The starting design is an antibody Fv modelled against a bacterial glutaredoxin, with its heavy chain resting on the target's helices and its light chain reaching a neighbouring loop.

Target sequence: MQKVVIYTKPDCPYCADAKELFTKKGVQFEEIQVDKNPEKLQEMVKLSNRRSVPQIFINNKSIGGFEELSKLATSGELDTLLKTE

Starting design: VH: EVQLLESGGGLVQPGGSLRLSCAASGFTYYHYTISWVRQAPGKGLEWVSSIAIITGSTYYADSVKGRFTISRDNSKNTLYLQMNSLRAEDTAVYYCARSGVPTGNDPYYYYVWGQGTTVTVSS VL: QAVLTQPASLSASPGASASLTCTLRSGIGTYFRDIYWYQQKPGSPPQYLLRYVYDSPKQQGSGVPSRFSGSKDASANAGILLISGLQSEDEADYYCMIFHDAGTVFGGGTKLTVL

Here is the predicted structure of the unmutated complex.
């Protein structure tokens, strides 16, 4: 089972789109809200080199934001990543 | 070049139905949320409905829930707004709008607007 | 209670500055919130001007003059559109926008008159 982590904030359409994409694929994910925890914001920046949300990780590998996730989804590559152990 | 062209507006009696269309071109629309936003005569902008293209998820303003349905036809790059049980307060110019995808770290959220189509609900 | 409140009108002289406010409802803060601004001239659809973003300092629309800028006033719980060096073509309606509760919310709009 592949581990998915999404860093988010409230009222963030990109964040909602990312979560919905995984939900529709039947994939569980951990959501980390950076607006409520400054340590998690710092963690996100260290791991992704970005301050913007969403930031998506699959098996502890940075996928990037919603644009990168969307490209993987439309190419079919996301389904492959989610099946890889 | 991004283009959004609305059509299907017209005069309809209260309680009637109308279907608006939004023909989209000049972009790979799978990465976008497409919205309908309306403006009543002499009034401000009011968001009506959105569809997240990649997921198919739909969203509606409370004022139109249960009456309006947003949908899309992927084969035609066209979005629709089916409007049922129309009321006088639905009279407006209806804009189709797409969230922008600027280069770099820009957010996807600002709207690129069509020219609008006019719906008049009058007895 | 309206989610976004804008003054209905504002007047300023050519060459002056105009500060257009967009006040968020109590309980909706400006912290980590993107505020978008649109200009609308009579008979035309709205056009994107800019957004003020906490994590992206410059998001100006194509062709938007540098005299347009955005900011926030946390103490007033408001977004601000600043237009410096006002010109007659700046006379228009201005709308702020945020995302809220899975939807999009617009302010009521401000009619800017350049006298």
């Amino acid at each position: 089972m592949q581990k998915v982590v999404i860093y988010t904030k409230p009222d963030c359409p990109y964040c909602a789109d990312a979560k919905e994409l995984f939900t529709k694929k039947g994939v569980q994910f951990e959501e980390i809200q950076v607006d409520k925890n400054p340590e998690k914001l710092q963690e996100m920046v260290k791991l992704s080199n970005r301050r913007s949300v969403p930031q998506i990780f699959i098996n502890n590998k940075s996928i990037g934001g919603f644009e990168e996730l969307s490209k993987l989804a439309t190419s079919g590559e996301l389904d492959t990543l989610l099946k890889t152990e | 070049e991004v283009q959004l062209l609305e059509s299907g507006g017209g005069l309809v009696q209260p309680g009637g139905s109308l279907r608006l269309s939004c023909a989209a071109s000049g972009f790979t629309y799978y990465h976008y949320t497409i919205s309908w936003v309306r403006q009543a005569p002499g009034k401000g902008l009011e968001w009506v409905s959105s569809i997240a293209i990649i997921t198919g998820s739909t969203y509606y303003a409370d004022s139109v829930k249960g009456r309006f349905t947003i949908s899309r036809d992927n084969s035609k790059n066209t979005l629709y707004l089916q409007m049922n049980s129309l009321r006088a307060e639905d009279t407006a110019v209806y804009y189709c709008a797409r969230s922008g995808v600027p280069t770099g770290n820009d957010p996807y959220y600002y709207y690129v607007w069509g020219q609008g189509t006019t719906v008049t609900v009058s007895s | 209670q309206a989610v976004l409140t804008q003054p209905a009108s504002l007047s300023a002289s050519p060459g002056a500055s105009a500060s257009l406010t967009c006040t968020l409802r109590s309980g909706i803060g400006t912290y980590f919130r993107d505020i978008y601004w649109y200009q609308q001239k009579p008979g035309s659809p709205p056009q994107y001007l800019l957004r003020y973003v906490y994590d992206s300092p410059k998001q100006q629309g194509s062709g938007v003059p540098s005299r347009f800028s955005g900011s926030k006033d946390a103490s007033a719980n408001a977004g601000i559109l600043l237009i410096s060096g006002l010109q007659s073509e700046d006379e228009a309606d201005y709308y702020c926008m945020i995302f809220h509760d899975a939807g999009t919310v617009f302010g009521g709009g401000t009619k800017l008159t350049v006298l």

Every structure and binding effect here is a computed best guess, and none is measured. Binder residues carry H: (heavy) or L: (light), target residues have no prefix, and numbering runs sequentially along each chain.

H:Ile54 lies against Leu21, Phe66 and Ser70, while H:Tyr109 covers Pro13 and Tyr14. The light chain supplies salt bridges, from L:Arg33 to Asp11 and from L:Asp34 to Lys9. This design is the current lead until a candidate beats it.

Is mutating H:Tyr109 to Ala and L:Phe32 to Arg likely to hurt the interaction? The tyrosine covers Pro13 and Tyr14, and the phenylalanine touches Lys9, Asp35 and Leu41, with a backbone hydrogen bond to Lys9. Yes, it is predicted to hurt badly. No reliable binding arrangement emerges, and losing either aromatic ring could be responsible.

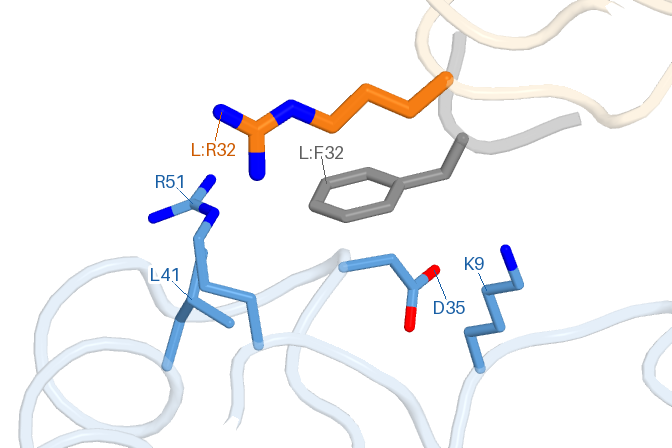
L:Phe32 to Arg is overlaid on the earlier pose, with the old side chain gray, the new one orange, and target Lys9, Asp35, Leu41 and Arg51 blue. In every panel, a dashed line is a polar contact in that particular model; only those that persist from model to model count as bonds in the text.

Would swapping the current lead for a candidate with H:Gly100 to Asp and L:His100 to Lys improve binding? The glycine grazes Tyr14, and the histidine hydrogen-bonds to Asp11. No, the predicted change is lateral, and the lead stays. The aspartate makes no lasting contact, and the lysine only brushes Asp11. New contacts from H:Val101 to Tyr14 and Glu67, and from H:Thr103 to Glu67, may offset packing lost at Leu21 and Lys9.

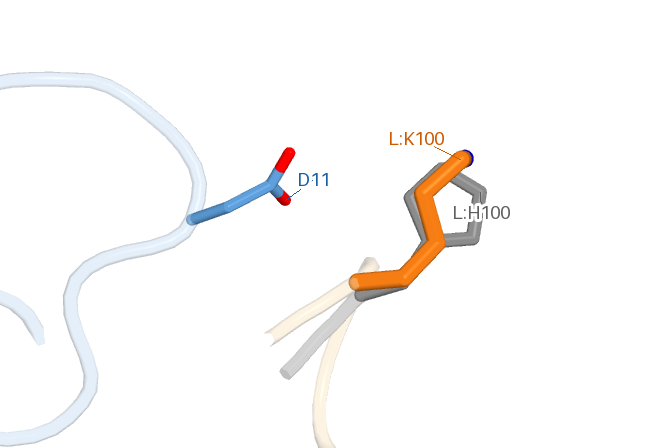
L:His100 to Lys appears beside target Asp11.

Does mutating H:Tyr108 to Arg and L:Pro57 to Asp compromise recognition, given that neither original residue steadily touches the target? Yes, predicted recognition suffers. The binder cannot be placed with confidence, and the original contacts do not explain why.

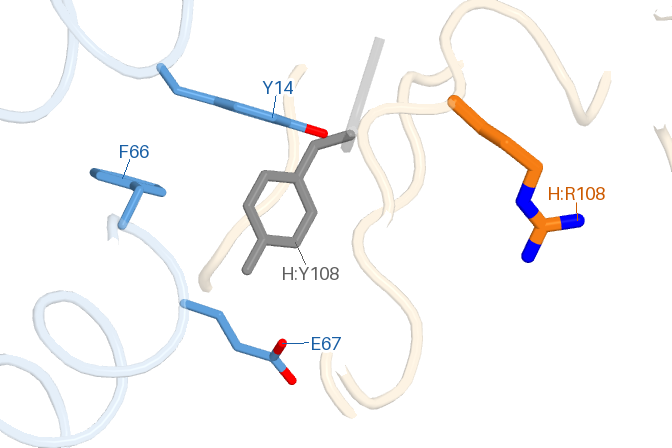
H:Tyr108 to Arg is overlaid on the earlier pose near target Tyr14, Phe66 and Glu67.

After H:His31 to Ile and L:Arg33 to Tyr, does the binder attach better? The histidine rests on Ser70 and Lys71, and the arginine pairs with Asp11. No, it is expected to attach less well. Its placement is uncertain, with the loss of the salt bridge a plausible cause.

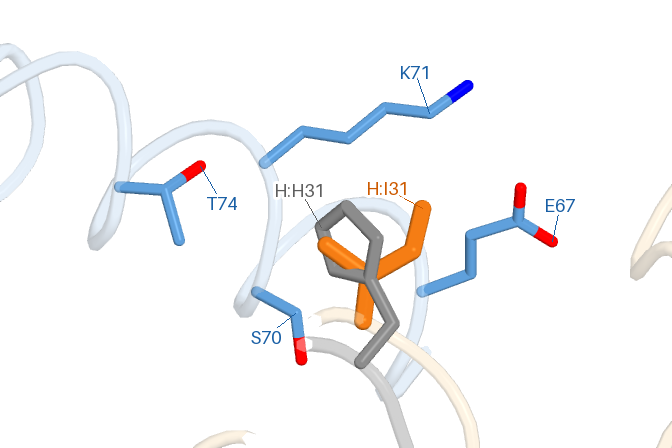
H:His31 to Ile appears with target Glu67, Ser70, Lys71 and Thr74.

Does mutating H:Tyr108 to Glu and L:His100 to Asp loosen the binder's hold? The tyrosine has no steady partner, while the histidine hydrogen-bonds to Asp11. Yes, the modelled hold is reduced. No dependable pose results, but adding both acids may sit poorly with a surface bearing Asp11 and Glu67.

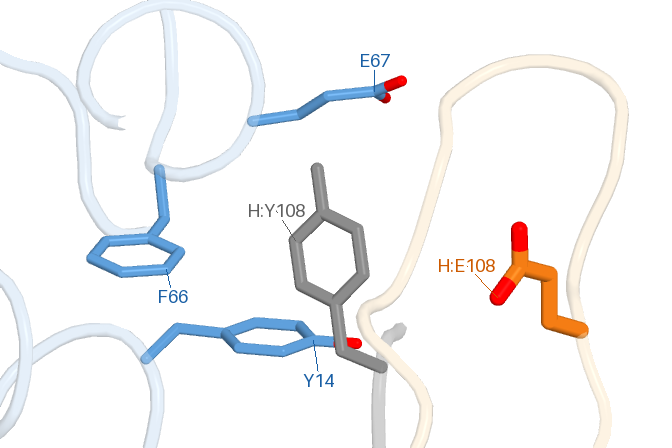
H:Tyr108 to Glu is overlaid on the earlier pose near target Tyr14, Phe66 and Glu67.

What follows from H:Ser57 to Gln and L:Asp101 to Tyr? The serine hydrogen-bonds to Glu20, and the aspartate makes a backbone hydrogen bond to Asp11 despite their like charges. Decline, by prediction. The pose is unresolved, and any relief of charge repulsion apparently fails to pay for the bulkier side chains.

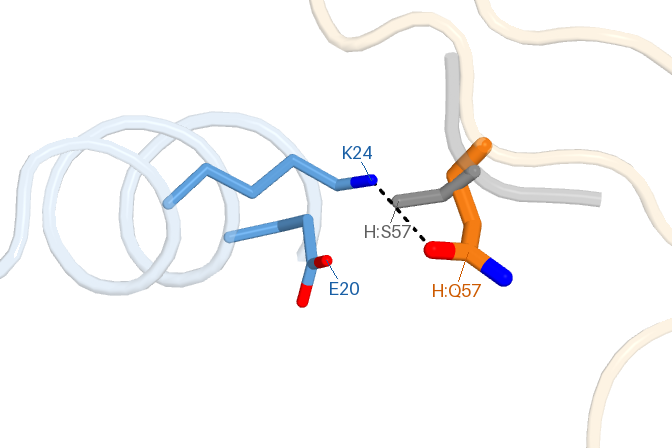
H:Ser57 to Gln appears with target Glu20 and Lys24.

Is mutating H:Tyr108 to Ser and L:His100 to Asp likely to hurt, when only the histidine has a steady partner, Asp11? No, the predicted interaction stays about the same, and the lead is kept. The aspartate loses touch with Asp11 and L:Phe32 stops packing against Lys9, but H:Ser108 and H:Gly100 gain backbone hydrogen bonds to Tyr14, which may compensate. Alongside L:Asp100, serine thus seems to suit H:108 better than glutamate does.

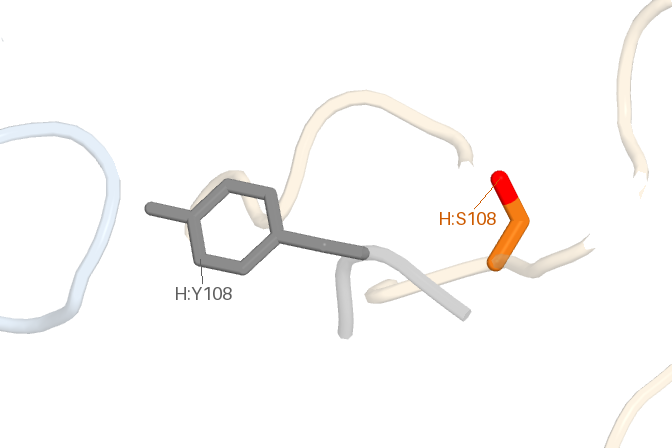
H:Tyr108 to Ser is shown with the old binder laid onto the new pose.

Would a candidate with H:Tyr108 to His and L:Arg33 to Tyr improve on the current lead? H:Tyr108 makes no regular contact, whereas the arginine bridges to Asp11. No, it is a predicted setback. No trustworthy pose is found, and suspicion again falls on removing the positive charge beside Asp11.

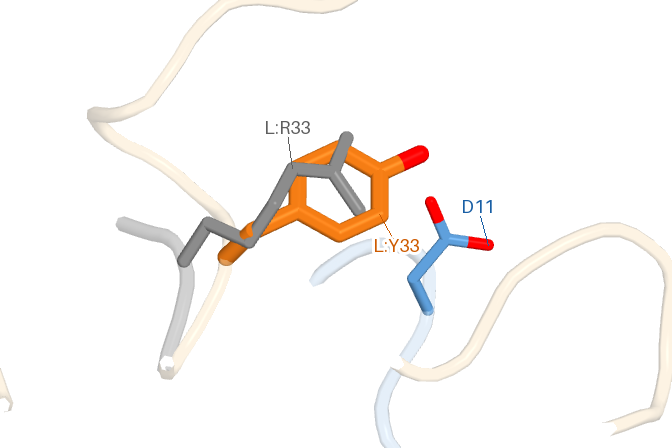
L:Arg33 to Tyr is overlaid on the earlier pose beside target Asp11.

Does mutating H:His31 to Ile and H:Ser57 to Lys compromise recognition? The histidine lies against Ser70 and Lys71, and the serine hydrogen-bonds to Glu20. No, predicted recognition improves, and this candidate becomes the current lead. The isoleucine keeps contact with Ser70, and the lysine lies along Glu20, where its opposite charge probably helps. Elsewhere, H:Ile54 reaches Thr74, H:Pro102 meets Tyr14, and L:Asp55 forms a salt bridge with Arg51. Neither mutation can take sole credit.

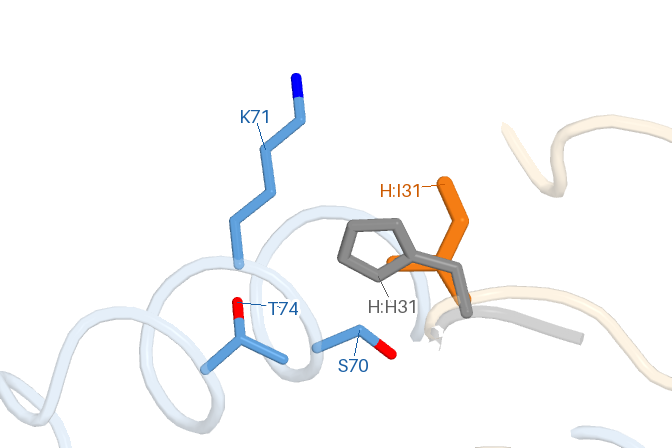
H:His31 to Ile appears with target Ser70, Lys71 and Thr74.

After L:Arg33 to Tyr and L:Ser56 to Leu, does the binder attach better? The arginine pairs with Asp11, and the serine skims Arg51. No, it is predicted to attach far less well, with no settled pose. Every candidate with tyrosine at L:33 has fallen behind, which implicates the lost salt bridge, although that mutation never appears alone.

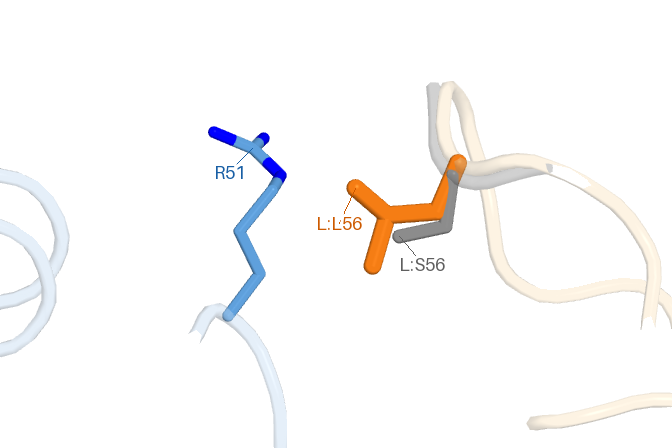
L:Ser56 to Leu is overlaid on the earlier pose beside target Arg51.

Does mutating H:Asn105 to Asp and L:Phe99 to Gln reduce the hold? The asparagine brushes Arg50, Arg51 and Ser52, and the phenylalanine presses against Asp11 and Pro13. Yes, the computed hold weakens. The aspartate finds no partner, and the glutamine only grazes the ring's former partners, suggesting poorer packing. H:Tyr108 gains contacts with Pro13, Tyr14 and Asp17, but other binder residues lose theirs with Asp17, Leu21 and Leu41.

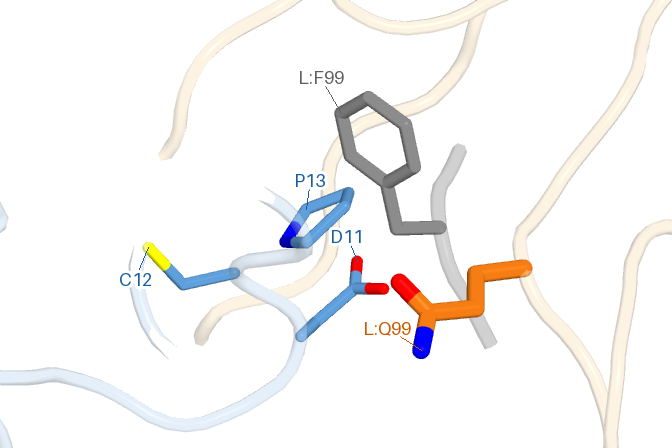
L:Phe99 to Gln appears with target Asp11, Cys12 and Pro13.

What verdict describes the effect of H:Ile54 to Leu and L:His100 to Asp? The isoleucine sits against Leu21, Ser70 and Thr74, and the histidine now only brushes Asp11. Decline, as modelled. Leucine keeps Leu21 and Ser70 but misses Thr74, and the aspartate has no stable contact. Since L:Asp100 is tolerated in an earlier candidate, the altered branching at H:54 may matter more.

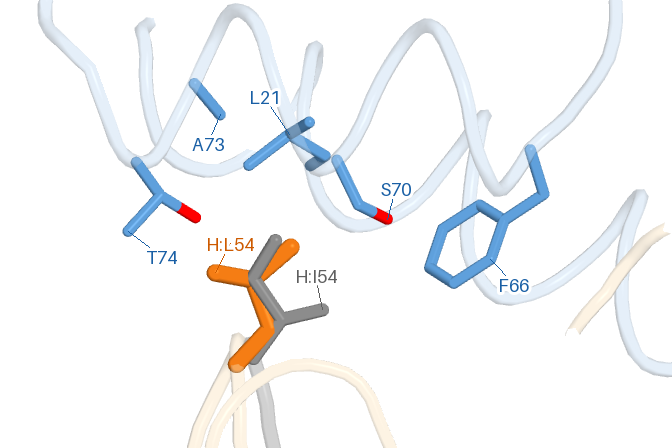
H:Ile54 to Leu appears with target Leu21, Phe66, Ser70 and Thr74.

Is mutating H:Pro102 to Met and L:Asp34 to Arg likely to hurt the interaction? The proline rests against Tyr14 and Glu67, and the aspartate forms a salt bridge with Lys9. Yes, the predicted harm is large. The binder finds no convincing position. Arginine would put a positive charge opposite Lys9, probably turning attraction into repulsion, and giving up the rigid proline may also unsettle its loop.

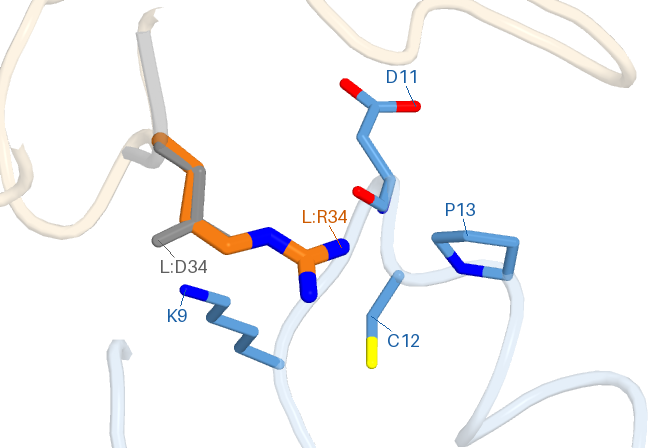
L:Asp34 to Arg is overlaid on the earlier pose near target Lys9, Asp11, Cys12 and Pro13.

Would trading the current lead for a candidate with H:Ile54 to Leu and L:Asp101 to Gly improve binding? The isoleucine touches Leu21, Ser70 and Thr74, and the aspartate has a backbone hydrogen bond to Asp11. No, a setback is expected. Leucine trades Thr74 for Phe66, and the bond to Asp11 disappears, perhaps because glycine loosens the loop. Either change could account for the result.

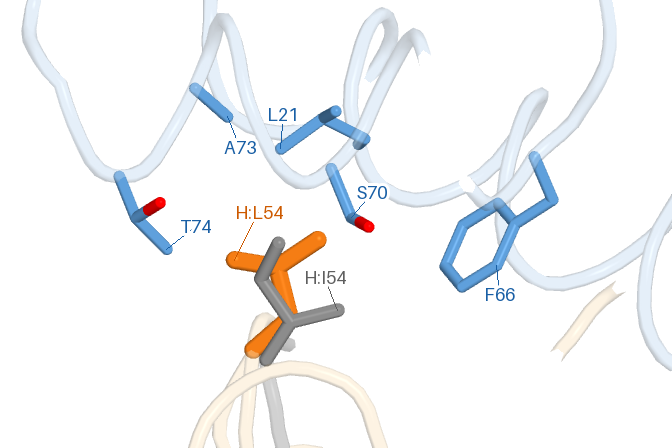
H:Ile54 to Leu is shown among target Leu21, Phe66, Ser70, Ala73 and Thr74.

Does mutating H:Ile54 to Val and H:Tyr59 to Gly compromise recognition? The isoleucine meets Leu21, Ser70 and Thr74, while the tyrosine just reaches Asp17. Yes, modelled recognition is compromised. The shorter valine only skims Leu21 and Ser70, the glycine makes no lasting contact, and L:Asp55 loses its salt bridge with Arg51. Together with the leucine candidates, this suggests that both length and branching matter at H:54, though each carries a second mutation.

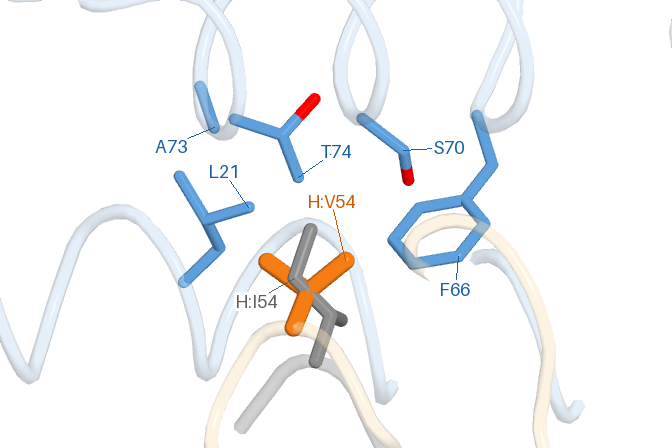
H:Ile54 to Val appears with target Leu21, Phe66, Ser70 and Thr74.

After H:Ala52 to Lys and H:Pro102 to Arg, does the binder attach better? The alanine grazes Asp17, and the proline lies against Tyr14 and Glu67. No, it is predicted to attach less well. The lysine presses on Asp17 and forms a salt bridge with it, but the arginine has no steady partner. H:Thr33 also loses its hydrogen bond to Asp17, H:Ile54 leaves Thr74, and H:Thr55 leaves Leu21. These losses probably outweigh the new charge pair.

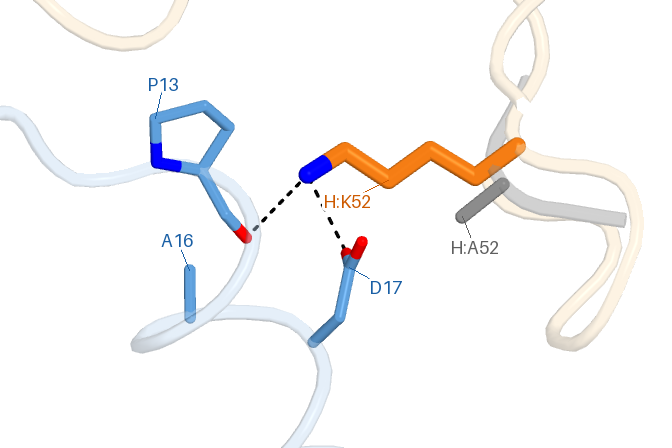
H:Ala52 to Lys appears with target Pro13, Ala16 and Asp17.

Does mutating H:Thr33 to Arg and H:Thr103 to Gly reduce the binder's hold? H:Thr33 hydrogen-bonds to Asp17, and H:Thr103 brushes Glu67. No, the predicted hold becomes far firmer, and this candidate is now the current lead. The arginine forms a salt bridge with Asp17, hydrogen-bonds to the backbone of Pro13, and lies against both. Its long, positively charged side chain plausibly drives the gain, since the glycine makes no regular contact and the bridge from L:Asp55 to Arg51 is lost. Added loop flexibility from the glycine could still contribute.

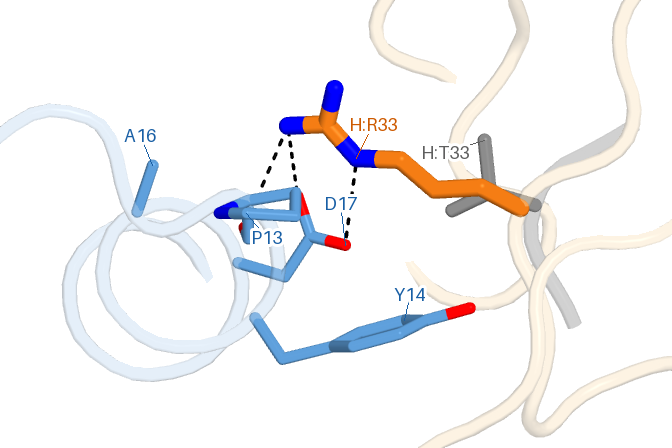
H:Thr33 to Arg appears with target Pro13, Tyr14, Ala16 and Asp17.

What do H:Gly104 to Ser and H:Tyr108 to Asn mean for binding? The glycine skims Glu67, and the tyrosine has no stable partner. Improvement, as computed, so both mutations join the current lead. Serine, which brings a hydroxyl, now hydrogen-bonds to Glu67, while the asparagine likewise stays without a partner. The new bond may outweigh the packing lost between H:Tyr109 and Pro13 and between L:Phe99 and Asp11, though an indirect effect of the asparagine cannot be excluded.

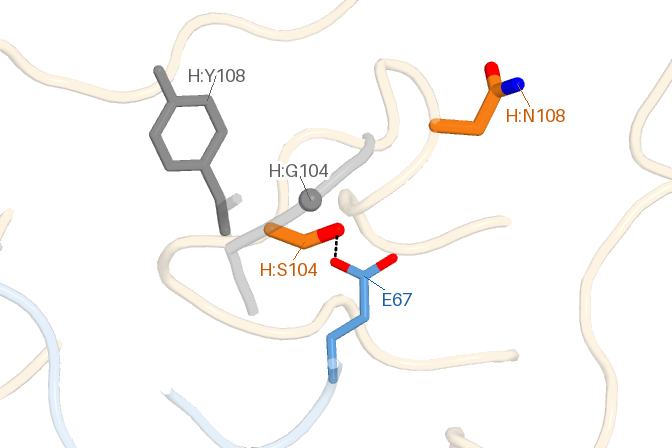
H:Gly104 to Ser and H:Tyr108 to Asn appear with target Glu67.

This candidate is the best overall, with a confidently modelled interface and far better predicted binding than the start. It carries H:His31 to Ile, H:Thr33 to Arg, H:Ser57 to Lys, H:Thr103 to Gly, H:Gly104 to Ser and H:Tyr108 to Asn, with the light chain unchanged.

Final design: VH: EVQLLESGGGLVQPGGSLRLSCAASGFTYYIYRISWVRQAPGKGLEWVSSIAIITGKTYYADSVKGRFTISRDNSKNTLYLQMNSLRAEDTAVYYCARSGVPGSNDPNYYYVWGQGTTVTVSS VL: QAVLTQPASLSASPGASASLTCTLRSGIGTYFRDIYWYQQKPGSPPQYLLRYVYDSPKQQGSGVPSRFSGSKDASANAGILLISGLQSEDEADYYCMIFHDAGTVFGGGTKLTVL

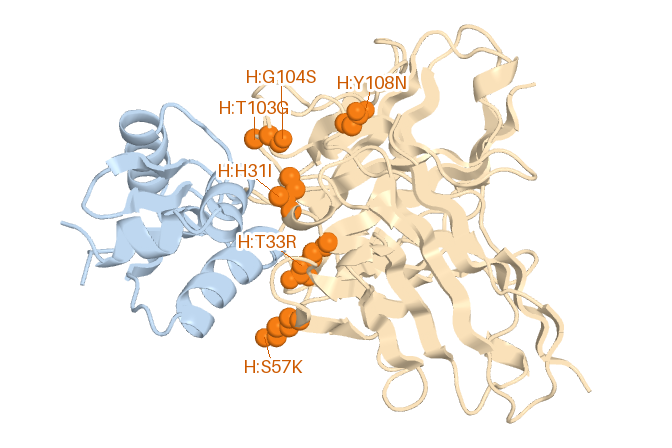
The final complex shows the target in pale blue and the binder in pale orange, with side chains that differ from the start as orange spheres.

The predictions favor a binder that answers this target's charges with opposite ones: H:Arg33 at Asp17, H:Lys57 at Glu20, L:Arg33 at Asp11 and L:Asp34 at Lys9. Around these they favor close nonpolar packing, with H:Ile54 against Leu21 and Ser70, H:Ile31 against Glu67 and Ser70, and H:Pro102 on Tyr14. Aromatic rings appear to suit L:32, by Lys9 and Leu41, and L:99, over Pro13, while a small hydrogen-bond donor at H:104 suits Glu67.

They disfavor removing or reversing the charges at L:33 and L:34, reshaping H:Ile54, replacing H:Pro102 or L:Asp101, giving up the contacting aromatic rings, and putting arginine or glutamate at H:108. Because the mutations come in pairs, each preference for a single position remains an inference.